Mutating a minibinder against a YdhG-like protein

An exposed leucine on a strand marks this site on the target, a YdhG-like domain-containing protein from an unclassified Cellulomonas. Nearby lie several prolines and a helix bearing charged side chains. A 73-residue minibinder meets this surface with its third and fourth helices.

Target: MASIADPARRQDARTLIELIGRVTGEPPVLWGTSVVGFGHHTYRYPSGLQEDTAAIAFAPKKADTTLYLIDGADGYRAMLVPLGPHKISKGSLHLKRLVDVDLEVLAELVRLSYAAVRRLA

Starting binder: MSLEELLRALGFPARDFERVEGGDFDLQDFFFLAEEAYEYILRHAENREEALRELRRNVRRTYESFLREERRR

All structures and effects on binding here are computed predictions, not measurements. Each candidate mutates the baseline, the best binder so far.

1. First comes F32->W + E36->D, and the predicted call is no change in binding. On helix 3, W32 keeps target R10 and trades target I4 for A5. The shorter D36 retains the salt bridge to target R14, and both it and binder E35 now pair with target R10. The extra pairs bring no net benefit, so the baseline stays.

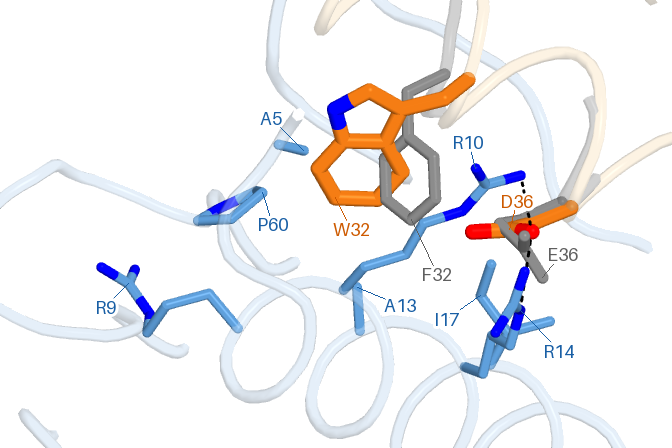
F32->W + E36->D near target A5, R10 and R14, with old side chains gray, new ones orange and target residues blue. Here and below, any dashes link polar atoms that lie close in one sampled model; some don't hold up in repeat predictions, and the text doesn't count them.

2. Carrying D29->F, the binder is predicted to be stronger than the baseline. The aspartate on helix 3 lies against target I4, whereas the ring rests on target R10 and P60. A proline and an arginine's hydrocarbon stem plausibly suit an aromatic partner. F29 is carried forward.

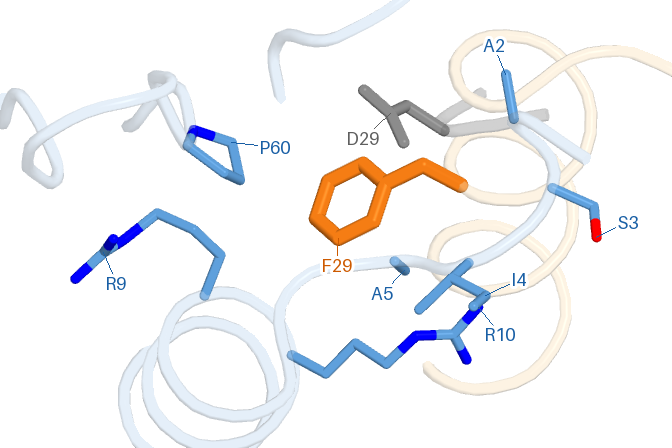
D29->F with target I4, R10 and P60.

3. Introduced into this binder, H44->K is modelled as neutral for binding. The histidine has no lasting contact, and the lysine only grazes target E18, apparently too loosely for the opposite charges to matter. It is not kept.

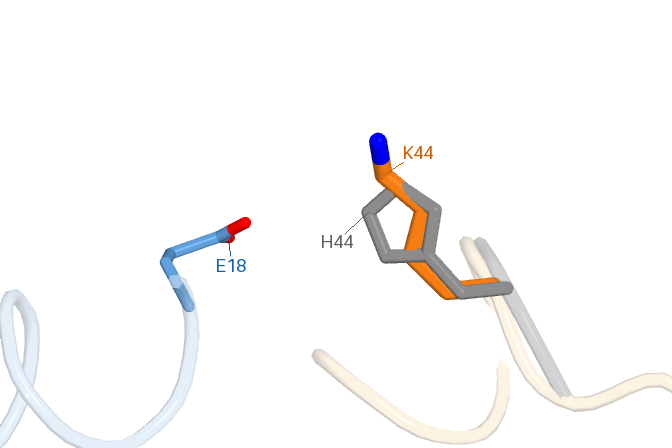
H44->K beside target E18.

4. With L33->F, the binder is expected to grip the target far worse. Binder L33 nestles against target S34 and V36 on the strands, and with phenylalanine there the binder cannot be placed reliably. The ring is probably too bulky for this spot.

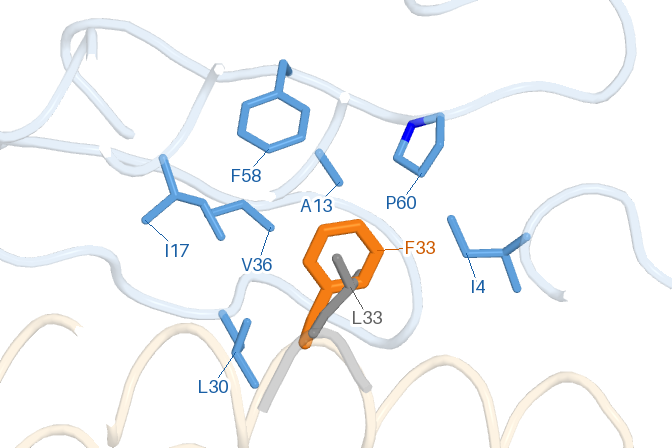
L33->F among target L30, V36 and P60.

5. With E36->D + V59->I, predicted affinity falls sharply. D36 still pairs with target R14, and I59 on helix 4 brushes target L30 as the valine does, so the contacts don't explain the drop. The tolerance of D36 in candidate 1 casts suspicion on I59, but the surrounding residues differ.

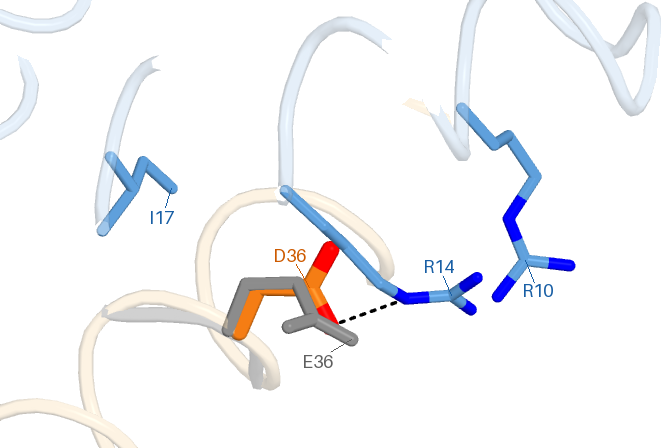
E36->D with target R10, R14 and I17.

6. For G23->N + F30->M, the predicted call is much reduced binding. Binder position 23, in a loop, has no stable target contact either way. M30 keeps the ring's partners, target L30 and T33, but binder L55 loses its hold on that leucine. Losing either the flat ring or the flexible glycine could be responsible.

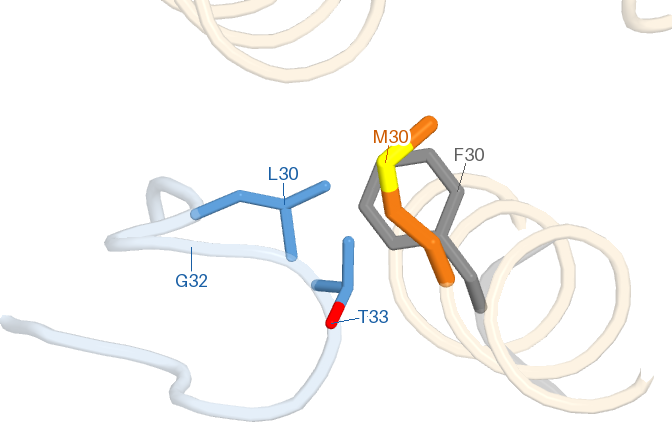
F30->M against target L30, G32 and T33.

7. Carrying F29->E + L33->W, the binder is expected to be far weaker than the baseline. No dependable binding arrangement emerges. A charge replaces the ring on target R10 and P60, while a very large side chain replaces the leucine on target S34 and V36. Either might unseat helix 3.

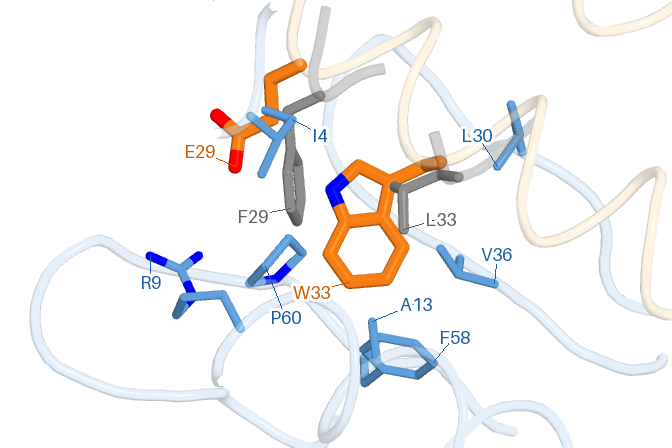
F29->E + L33->W near target R9, V36 and P60.

8. Introduced together, F29->Y + F32->E are a predicted setback for binding. Y29 keeps target P60 but loses R10, and E32 keeps target R10 but loses R14. Binder E35 and E36 gain salt bridges to target R10, which apparently cannot make up for the lost packing.

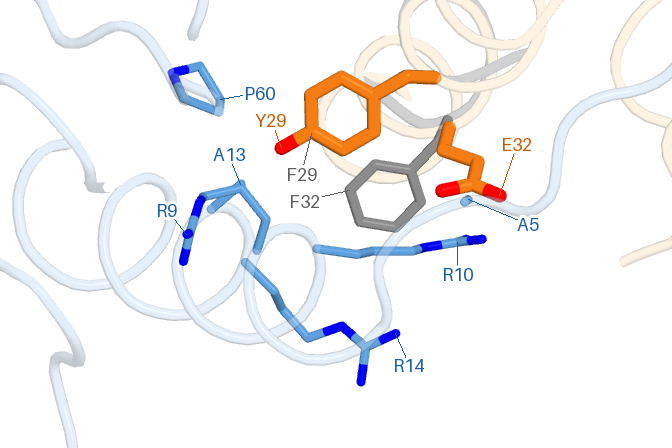
F29->Y + F32->E with target R10, R14 and P60.

9. With F25->E + R48->P, the modelled binder grips the target better. E25 gives up the ring's contacts with target I4 and A5 and sits near target D6, a like charge, which hardly explains a gain. P48 has no steady target contact, though proline might steady the start of helix 4, and binder L33 regains a contact with target P60. Neither mutation can be credited alone, and both join the baseline.

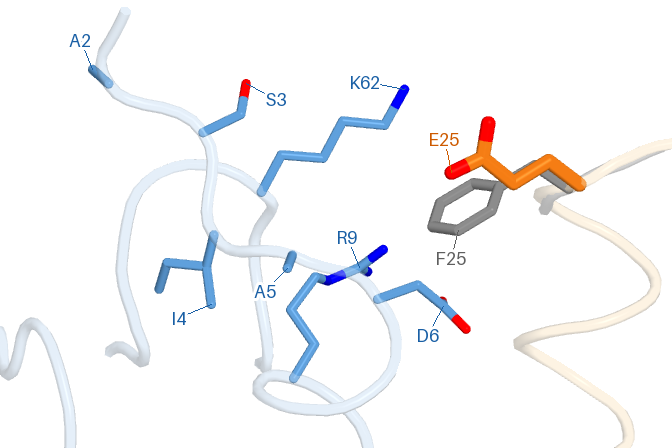
F25->E near target I4, A5, D6 and K62.

10. With F29->D + A34->Q, computed affinity falls steeply, and the binder's placement becomes uncertain. The ring covering target R9, R10 and P60 is gone, and glutamine replaces an alanine that just reaches target L30. The starting binder docks with D29, so crowding by Q34 may add to the damage.

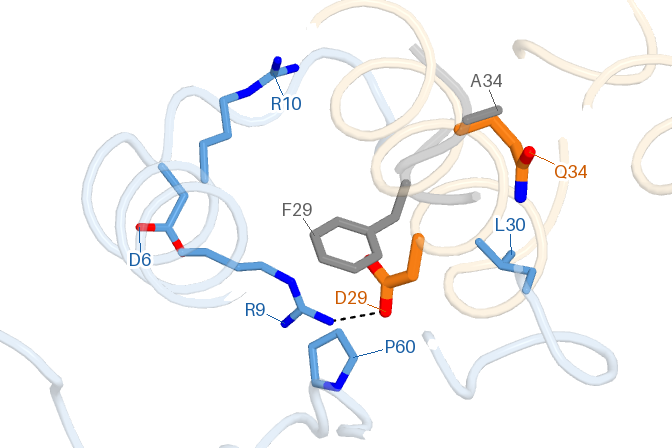
F29->D + A34->Q with target R9, R10, L30 and P60.

11. Next is L33->F + S65->M, predicted to reduce binding greatly. F33 keeps target V36 and P60 but swaps S34 for A13, while binder F29 loses target R9 and R10. On helix 4, M65 drops the serine's faint contact with target T33. Given candidate 4, F33 is the likely cause, perhaps by displacing its neighbor.

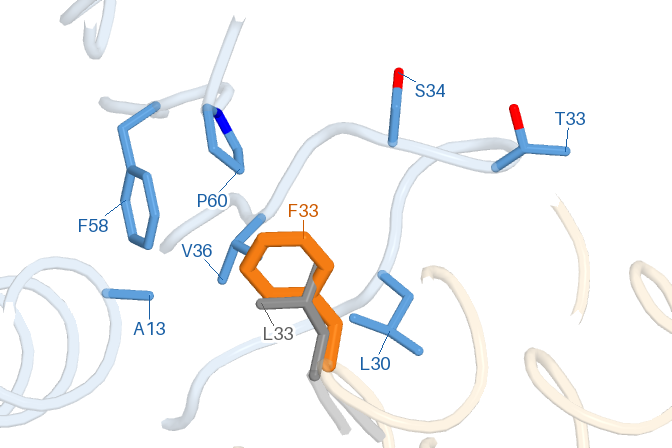
L33->F among target A13, S34, V36 and P60.

12. Carrying A37->R, the binder is predicted to be much weaker than the baseline. The alanine's methyl sits directly on target P28, and the arginine variant finds no convincing fit. There is presumably no room for a long, charged side chain where helix 3 comes so close.

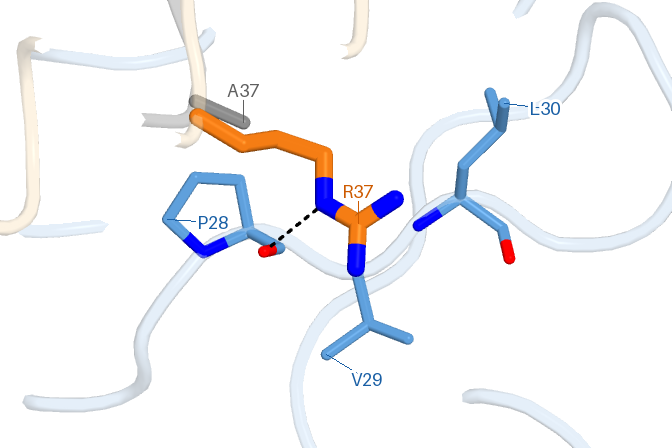
A37->R beside target P28, V29 and L30.

13. Introduced into this binder, F30->Y + E54->Q is a computed improvement for binding. Y30 still lies on target L30 and T33, Q54 still lies on target V29, and binder T62 loses its packing against target G32. These contacts don't account for the gain, which might come from the added hydroxyl or from removing a charge beside a valine. Both mutations are kept.

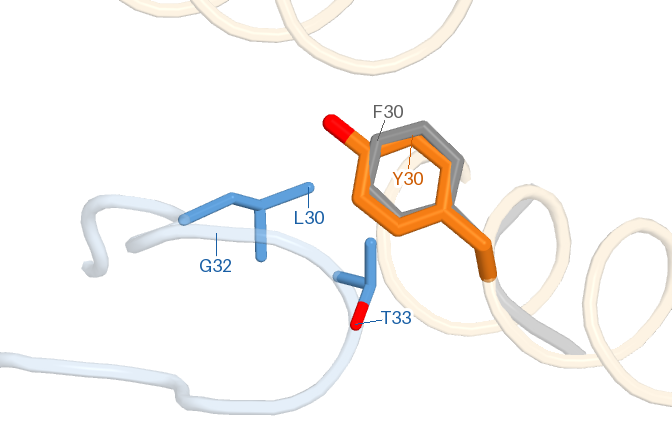
F30->Y against target L30, G32 and T33.

14. With Y30->R, the binder's predicted grip is far worse. The arginine hydrogen bonds to the backbone of target T33 but leaves target L30, and binder F66 loses that threonine. The polar bond seems a poor exchange for a ring covering the leucine.

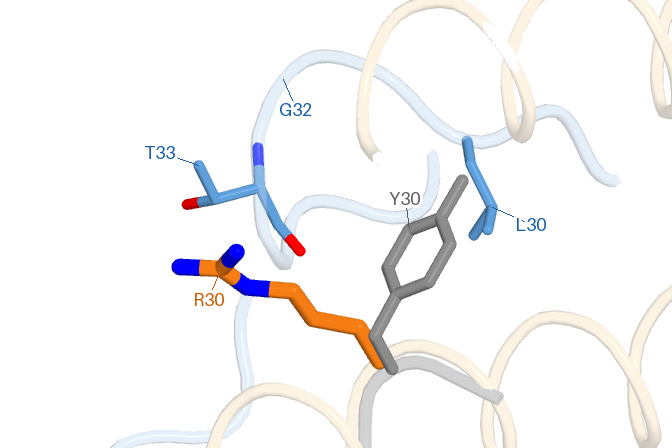
Y30->R with target L30, G32 and T33.

15. With L3->P, expected affinity falls. Neither side chain makes steady contact with the target from this position in helix 1. Proline lacks a backbone hydrogen bond donor and removes the leucine's bulk, so the cost may lie in the binder's own fold.

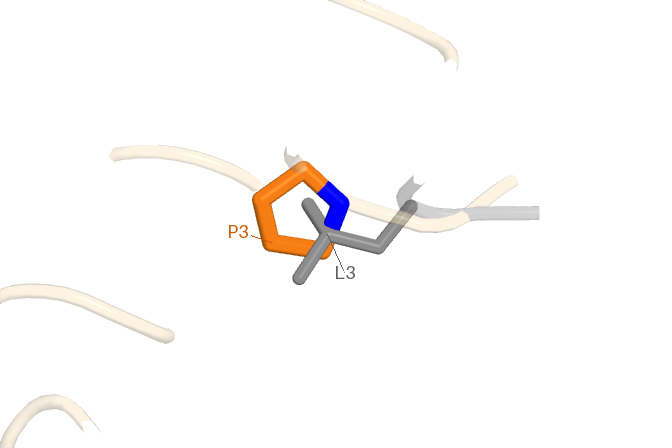
L3->P, with no target residue close enough to draw.

16. For Y30->L + F32->Y, the predicted call is a large loss of binding. The new leucine touches target T33 but not target L30. Y32 gains a hydrogen bond to the backbone of target R10 but loses R14. Uncovering the target's leucine echoes candidate 14, though either mutation could contribute.

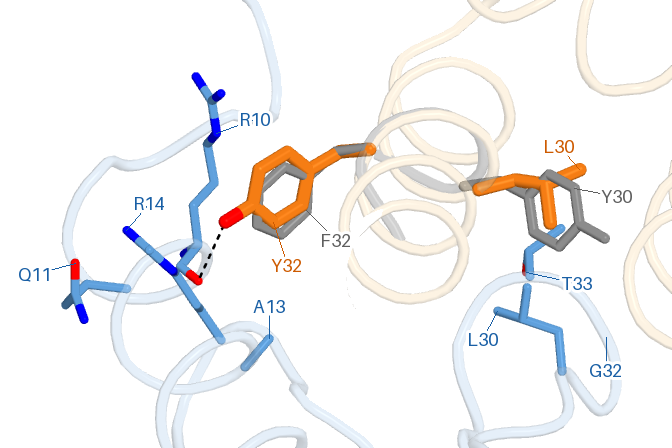
Y30->L + F32->Y near target R10, R14, L30 and T33.

17. Carrying R43->E + S65->T, the binder is predicted to bind much like the baseline. It loses the salt bridge to target E18 and a glancing contact with target T33, suggesting that neither matters much. The baseline stays.

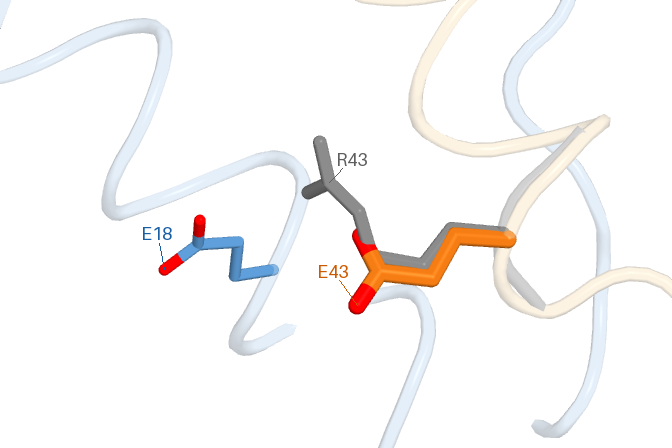
R43->E beside target E18.

18. With F29->E + Y30->K, the modelled result is a major setback for binding. The binder shifts: E29 leaves target R10 and P60 for I4, and K30 keeps only target T33. Binder Y40 and T62 lose their hydrogen bonds to the backbone of target G21 and G32, respectively. Together, the two rings probably help hold the interface in register.

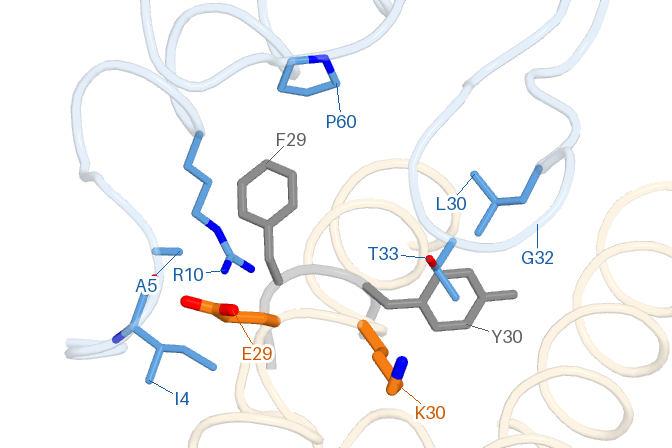
F29->E + Y30->K with target I4, R10, L30, T33 and P60.

The best design is candidate 13, which carries F25->E + D29->F + F30->Y + R48->P + E54->Q and is predicted to bind far better than the start.

Final binder: MSLEELLRALGFPARDFERVEGGDEDLQFYFFLAEEAYEYILRHAENPEEALRQLRRNVRRTYESFLREERRR

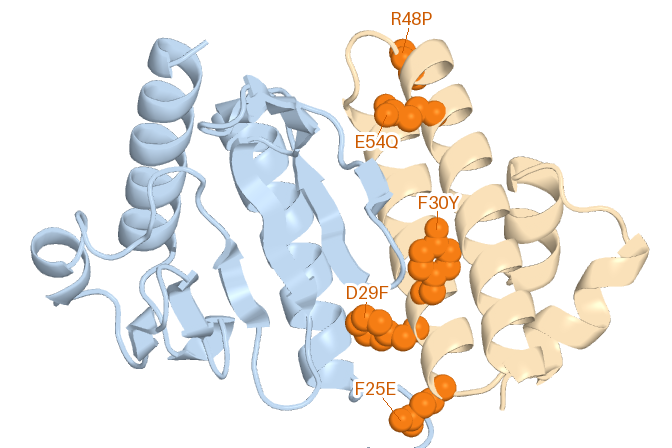
The final complex, with the target pale blue, the binder pale orange and side chains that differ from the start as orange spheres.

The predictions favor close, mostly nonpolar packing from helix 3. That means phenylalanine at binder position 29 for target R10 and P60, an aromatic ring at 30 for target L30 and T33, leucine at 33 for target S34, V36 and P60, and alanine at 37 for target P28. Binder F32 and E36 engage the arginines of the target's helix, and E25 ends up paired with target K62. Binder Y40, N58 and T62 hydrogen bond to the target's backbone, though no candidate mutates them.

Binder positions 43 and 44 appear tolerant, and extra salt bridges show no clear benefit. The predictions argue against charges at 29 or 30, nonaromatic replacements at 30, added bulk at 33 or 37, and proline at position 3 in the first helix.